Mutations in a minibinder against a deazaflavin-dependent nitroreductase

The target is a deazaflavin-dependent nitroreductase family protein from the Terrabacteria group.

Target sequence: MNPTDSPIDWVAKHIKEYIETDGRKGHRRWGVTTLLLITRGRRSGLPRRTALIYGTDGERLVVVGSNGGADAHPAWYLNLLAEPSAHVQVGAEQFAVTAVEAEGEERERLWEMMAGLWADYERYRTGTSRAIPVVVLERAGPSAG

Starting binder sequence: DNFNENETVDFKGFPQSKLVYIIQAESIKKMGADLNDKKDAGKFVYYYFTINGAFPDFTEKEYIEFADLMVKIYRQQ

Computed backbone of the complex, before any changes:
Amino acid sequence: MNPTDSPIDWVAKHIKEYIETDGRKGHRRWGVTTLLLITRGRRSGLPRRTALIYGTDGERLVVVGSNGGADAHPAWYLNLLAEPSAHVQVGAEQFAVTAVEAEGEERERLWEMMAGLWADYERYRTGTSRAIPVVVLERAGPSAG
Amino acid sequence: DNFNENETVDFKGFPQSKLVYIIQAESIKKMGADLNDKKDAGKFVYYYFTINGAFPDFTEKEYIEFADLMVKIYRQQ
């Protein structure tokens, strides 16, 4: 396969530009903000980088496992179930996080917030059979140690 | 006229309801995609999946084919 004809040519641009410009290109596009999430692949053990729309709840970051509307859970969510420690890049900042899935009333509140940022989340709910997870990313700090 | 938005249409192991295809089509159009240009639509499908953390393991050709299917469904409603 010719590399210029592969997904890499136009496909890698968002993440590449995000990294190369410290988020100056990519952090805010199409009316939303995105972060880069790095998880440990549950099968490979190797780092996997993913771009995601995010919202904030105080100092916490919130992401949604919509998988673009597909019925299957995204790989990054399954990776976080196996290993909740991860890293993010948010604009120019890079830091460690711990993932916690939102449940109950907290999930409902955060879902409404995220659907206000990206209306497709609410529209997906009627078009998919699975419960779409809402994941909170909390900064992992050294302070407790 | 007998359009069933709940019908699942699989593309290379990536099944979605017709409603989801329509949502995606409307979203990429809002992002700036030209739905009459298969390559452009395919590019925006990739962007859409990228910012939603989805990686269906498609080649560039498959993204274009996925977008073509999506646009056909969108125009059937």

Every structure and every effect on binding described here is computed, not measured.

1. The mutant Ile23→Gln/Tyr46→Phe/Phe58→Tyr has far lower predicted affinity than the starting binder, which serves as the baseline. In that baseline, Ile23 of helix 1 lies against the target's Asp120, Arg123 and Tyr124. Tyr46 of helix 2 meets target Trp10 and Val11 and hydrogen-bonds to the Val11 backbone, while the binder's loop residue Phe58 makes no lasting contact. The mutant cannot be placed reliably on the target, and the loss cannot be divided among its mutations.

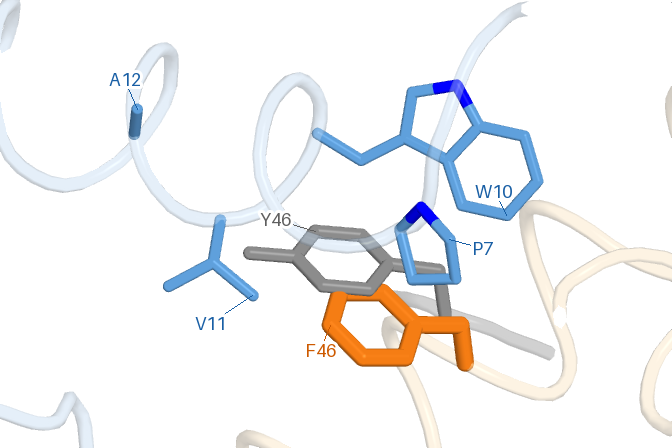
Binder Tyr46→Phe beside target Pro7, Trp10, Val11 and Ala12, with the old side chain gray, the new one orange and the target's residues blue. These views use one predicted model apiece and draw its polar contacts as dashes; only those that persist from model to model count as bonds in the text.

2. With Tyr46→Phe alone, predicted binding is much weaker. The ring still rests on target Trp10 and Val11, but the hydrogen bond to the Val11 backbone disappears with the hydroxyl. Other contacts shift too: binder Phe49 leaves target Gly68, and binder Tyr47 reaches target Trp10. Aromatic packing appears insufficient here without a polar group to fasten the ring to the target's main chain.

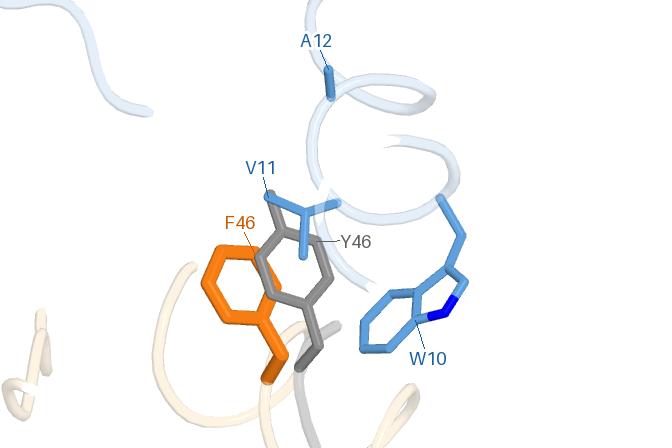
Binder Tyr46→Phe with target Trp10, Val11 and Ala12.

3. Ile51→Gln makes the design far less likely to bind, by the model. Near the end of binder helix 2, Ile51 nestles among target Trp30, Thr34 and Ile53, and its backbone hydrogen-bonds to that of Ile53. No dependable arrangement emerges for the mutant. A plausible cause is the cost of stripping water from an amide to bury it in a largely nonpolar site.

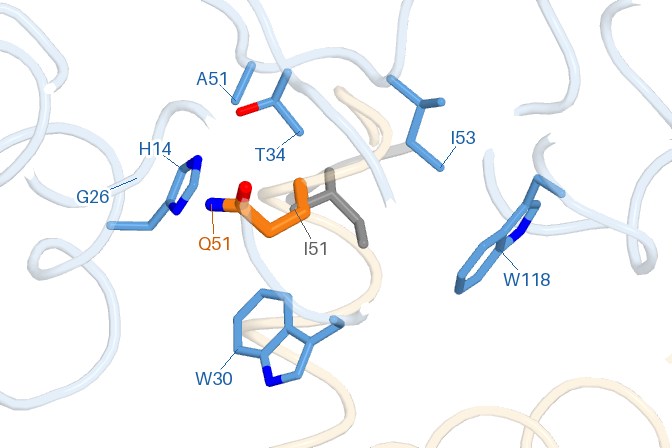
Binder Ile51→Gln, superimposed on the baseline's pose, near target Trp30, Thr34, Ile53 and Trp118.

4. Predicted affinity falls with Asn52→Lys. The asparagine, which ends binder helix 2, hydrogen-bonds to target Ser66 and touches Gly68. Lysine gives up that bond, extends along target Ile53, Gly68, Trp118 and Tyr121, and forms a salt bridge with Asp120; elsewhere, binder Leu19 parts from target Thr126. The new ion pair may not repay the partial burial of a long, charged side chain.

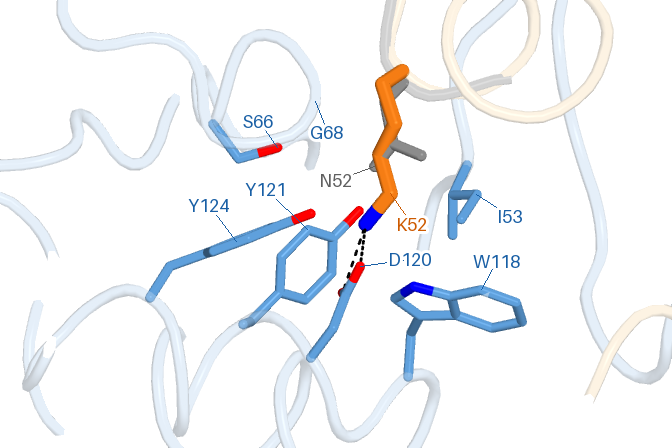
Binder Asn52→Lys among target Ile53, Ser66, Gly68, Trp118, Asp120 and Tyr121.

5. The Tyr48→Ala mutant is inferior by the score. From binder helix 2, Tyr48 leans on target Gly68 and Trp118 and hydrogen-bonds to Asp120 and Tyr124. Alanine keeps none of these contacts, and binder Leu19 again loses target Thr126. The site seems to reward tyrosine's combination of a broad ring and a hydroxyl that can both donate and accept hydrogen bonds.

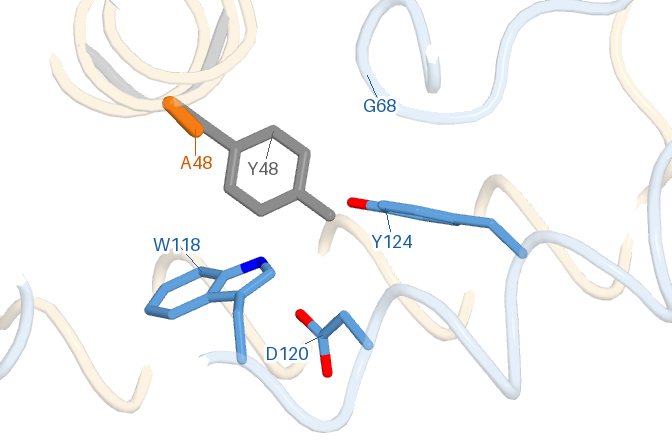
Binder Tyr48→Ala facing target Gly68, Trp118, Asp120 and Tyr124.

6. On making Ile51→His, predicted affinity falls sharply. The modelled complex is too uncertain to show what replaces isoleucine's fit against target Trp30, Thr34 and Ile53. Histidine is flat and polar where isoleucine is branched and aliphatic, so this result, like that for glutamine, suggests a need for a hydrocarbon side chain.

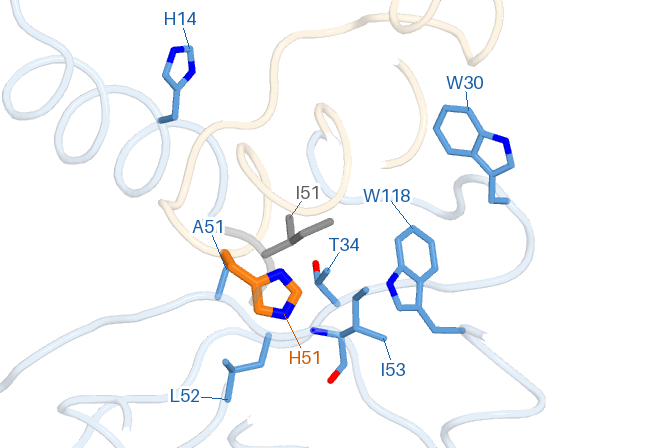
Binder Ile51→His with target His14, Trp30, Thr34, Ile53 and Trp118.

7. Gln24→Leu/Ile51→Gln/Phe55→Gln is far inferior by the score. In the baseline, binder Gln24 hydrogen-bonds to the backbone of target Gly68, which a leucine side chain cannot do, and the binder's loop residue Phe55 covers target Thr50. The mutant has no trustworthy position on the target. Because Ile51→Gln is very damaging by itself, little can be learned about its companions.

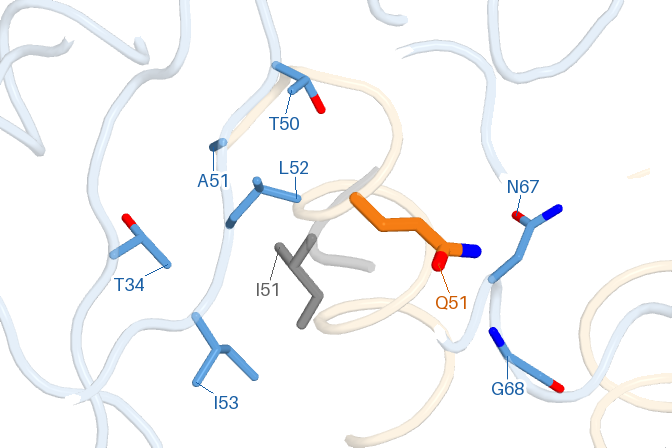
Binder Ile51→Gln near target Thr34, Thr50, Ala51, Ile53 and Gly68.

8. For Met31→Leu/Ile51→Arg/Asn52→Ile, predicted binding is far weaker. The original binder residues supply packing from Met31 and Ile51 around target Trp30, and the bond from Asn52 to target Ser66. Their replacements cannot be located with any certainty. A charged arginine in the nonpolar site is the likeliest culprit, although the other mutations may contribute.

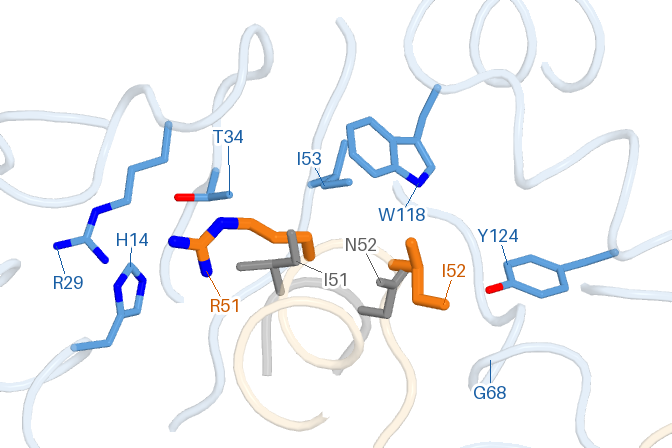
Binder Ile51→Arg/Asn52→Ile with target Thr34, Ile53, Gly68, Trp118 and Tyr124.

9. Phe49→Ser leaves the design less likely to bind, by the model. The phenylalanine, in binder helix 2, lies over target Gly68, whereas serine finds no consistent partner. Glycine leaves the main chain open to close packing, and serine is probably too short to take advantage of it.

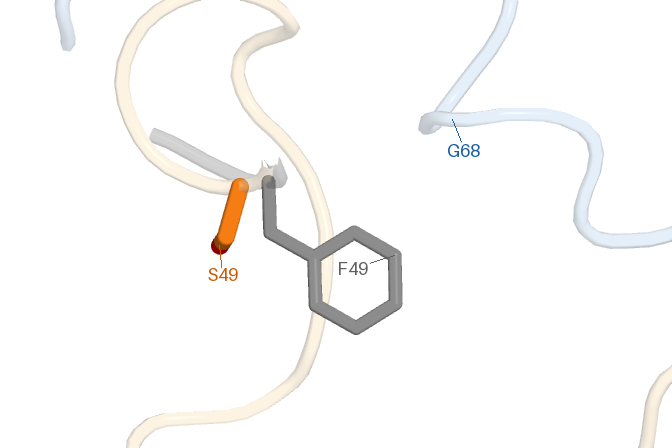
Binder Phe49→Ser opposite target Gly68.

10. With Leu19→Asn, predicted affinity rises. This position in binder helix 1 exchanges simple packing against target Thr126 for a hydrogen bond to it, suggesting that a polar group is welcome here. Farther away, binder Tyr46 loses its bond to the backbone of target Val11 and gains one to that of Lys13, and binder Tyr63 reaches target Val11. The benefit may therefore not be wholly local. This mutant becomes the baseline.

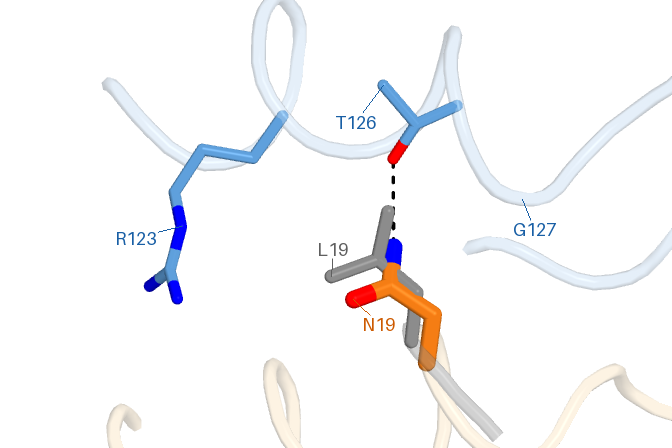
Binder Leu19→Asn beside target Arg123, Thr126 and Gly127.

11. Ile23→Tyr/Gln24→Thr/Lys43→Phe has much lower predicted affinity than the new baseline. Binder Tyr23 keeps target Arg123 but loses Asp120 and Tyr124, and the shorter Thr24 no longer bonds to the backbone of target Gly68. Binder Phe43 sits against target Trp10, as the lysine does. The bond from binder Asn19 to target Thr126 also goes. These losses point to a poorer seating of helix 1, without singling out one mutation.

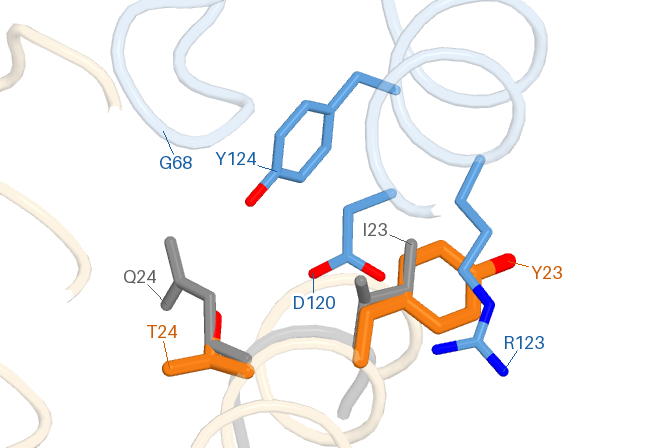
Binder Ile23→Tyr/Gln24→Thr with target Gly68, Asp120, Arg123 and Tyr124.

12. The combination Val20→Met/Tyr46→Phe/Tyr48→Leu is far less likely to bind, by the model. Binder Met20 retains valine's contacts with target Gly69 and Gly127 and adds Tyr124. Binder Phe46, however, forfeits the baseline's hydrogen bonds to the target backbone at Ala12, Lys13 and His14. Leu48 only grazes target Trp118 and Tyr124 and lacks the bonds to Asp120 and Tyr124. The result agrees with the earlier single mutations of these two binder tyrosines.

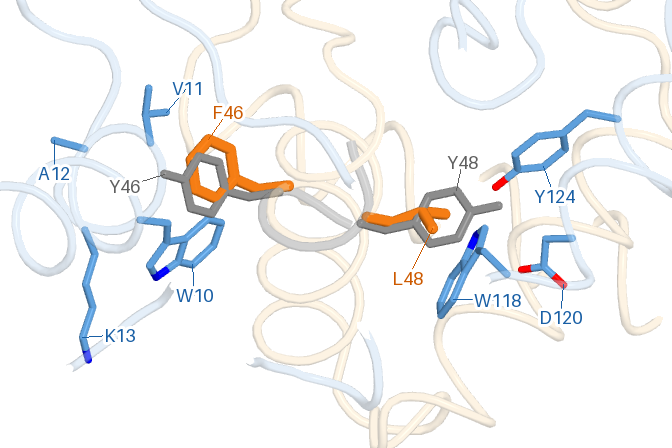
Binder Tyr46→Phe/Tyr48→Leu with target Trp10 through Lys13, Trp118, Asp120 and Tyr124.

13. After Ile23→Lys, predicted affinity falls steeply. Isoleucine spans Asp120, Arg123 and Tyr124 on a target helix, but lysine touches only Arg123 and forms no salt bridge with Asp120. Binder Tyr46 also loses bonds to target Ala12 and Lys13. Despite its charges, this patch seems to prefer a compact nonpolar partner, and repulsion from the arginine may add to the penalty.

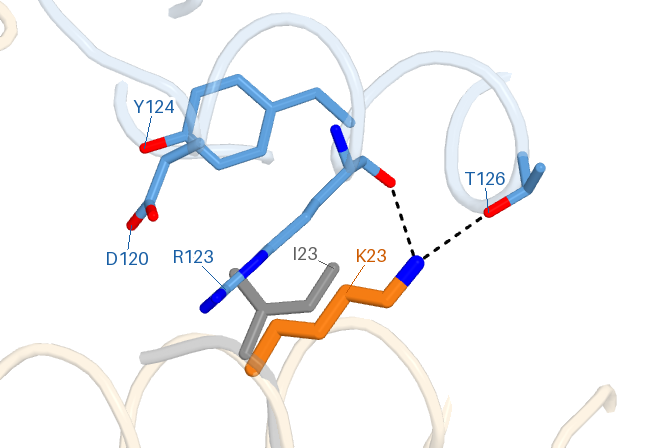
Binder Ile23→Lys against target Asp120, Arg123, Tyr124 and Thr126.

14. With Gln16→Met, predicted binding is stronger. The glutamine, on binder strand 2, merely brushes target Gly68 and Ala70, while methionine settles onto Ala70. Its flexible nonpolar chain is plausibly a better match for the alanine methyl group. Elsewhere, binder Phe55 gains target Ile15 and Ala51, and binder Tyr48 leaves target Gly68. Met16 joins Asn19 in the baseline.

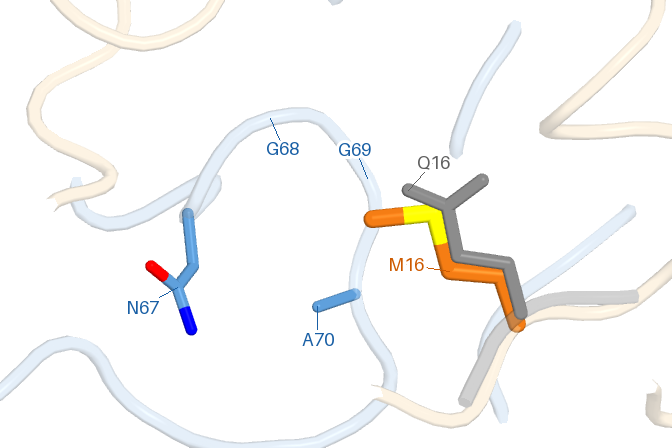
Binder Gln16→Met alongside target Asn67, Gly68, Gly69 and Ala70.

15. Asn19→Lys/Met31→Tyr/Phe58→Trp is superior by the score. In binder helix 1, Tyr31 reaches target Trp118 as well as Trp30, which is methionine's only partner. Binder Phe44 and Tyr48 also close on target Trp30, and binder Tyr47 on target Arg29. Lys19 trades the hydrogen bond to target Thr126 for packing, and Trp58, like the phenylalanine, scarcely meets target Val11. The enlarged aromatic cluster is an attractive explanation, but no mutant isolates it. All three mutations enter the baseline.

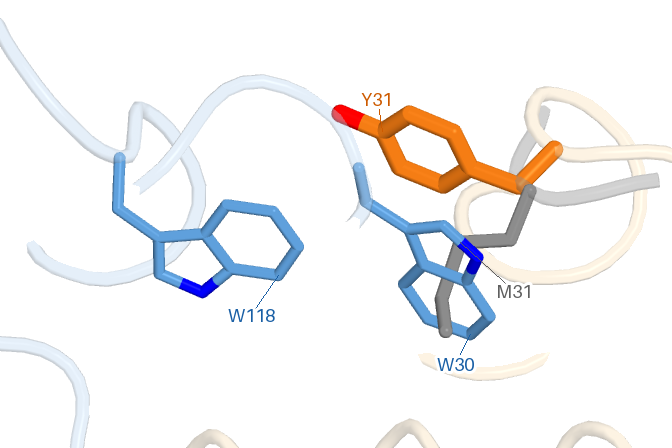
Binder Met31→Tyr with target Trp30 and Trp118.

16. Predicted affinity is lower for Tyr31→Ala/Gly42→Ala/Ile51→Leu. Binder Ala31 keeps target Trp30 but loses Trp118, and Ala42 in helix 2 lacks glycine's faint contact with target Trp10. Binder Leu51 preserves packing with target Trp30 and Ile53, along with the backbone bond, but exchanges Thr34 and Trp118 for Val32. Binder Asn52 regains its bond to target Ser66, while Tyr46 loses those to target Lys13 and His14. Thinner packing around target Trp118 may explain part of the decline, and the baseline stands.

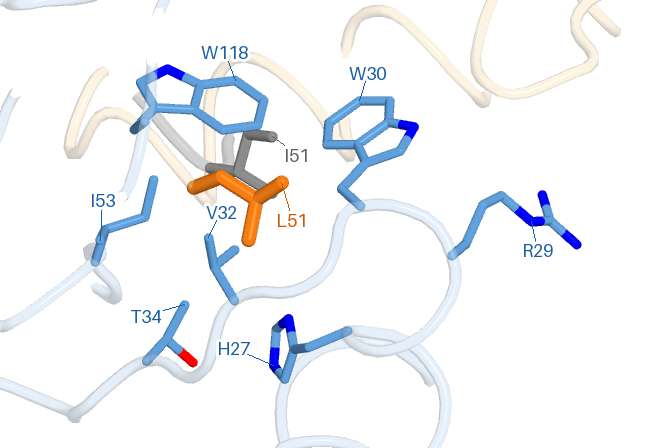
Binder Ile51→Leu among target Trp30, Val32, Thr34, Ile53 and Trp118.

The best design overall is mutant 15, which differs from the start by Gln16→Met/Leu19→Lys/Met31→Tyr/Phe58→Trp. Its predicted affinity is far higher than that of the starting binder, and its interface is modelled with confidence.

Final binder sequence: DNFNENETVDFKGFPMSKKVYIIQAESIKKYGADLNDKKDAGKFVYYYFTINGAFPDWTEKEYIEFADLMVKIYRQQ

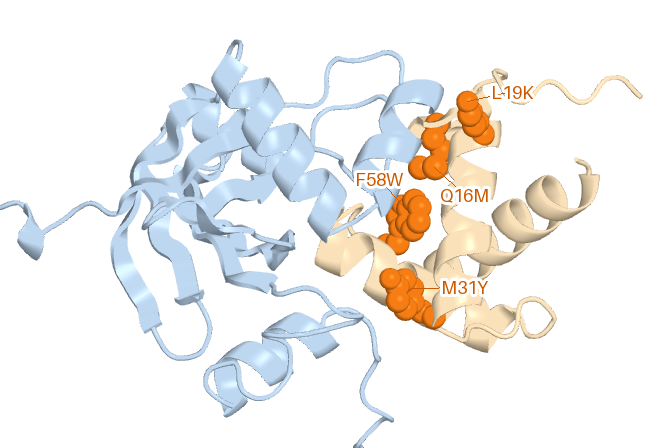
The whole final complex, with the target pale blue, the binder pale orange and the side chains that differ from the start as orange spheres.

Against this target, the predictions favor an interface built on binder helix 2. Position 46 calls for tyrosine, whose ring covers target Trp10 and Val11 while its hydroxyl engages the adjoining backbone. Position 51 calls for a branched aliphatic residue, with isoleucine the best supported, against target Trp30, Thr34 and Ile53. Tyrosine is favored at 48 for its bonds to target Asp120 and Tyr124, phenylalanine over serine at 49, and a small neutral amide over lysine at 52.

Outside that helix, the predictions favor compact, nonpolar isoleucine at binder position 23, methionine at 16 against target Ala70, and a polar-tipped side chain at 19 beside target Thr126. Tyrosine at 31, spanning target Trp30 and Trp118, and glutamine at 24, reaching the backbone of target Gly68, are supported only by combined mutations. The changes to avoid, by the model, are polar or charged residues at 51, loss of the hydroxyl at 46, small residues in place of the rings at 48 and 49, and lysine at 23 or 52, even with target Asp120 close by.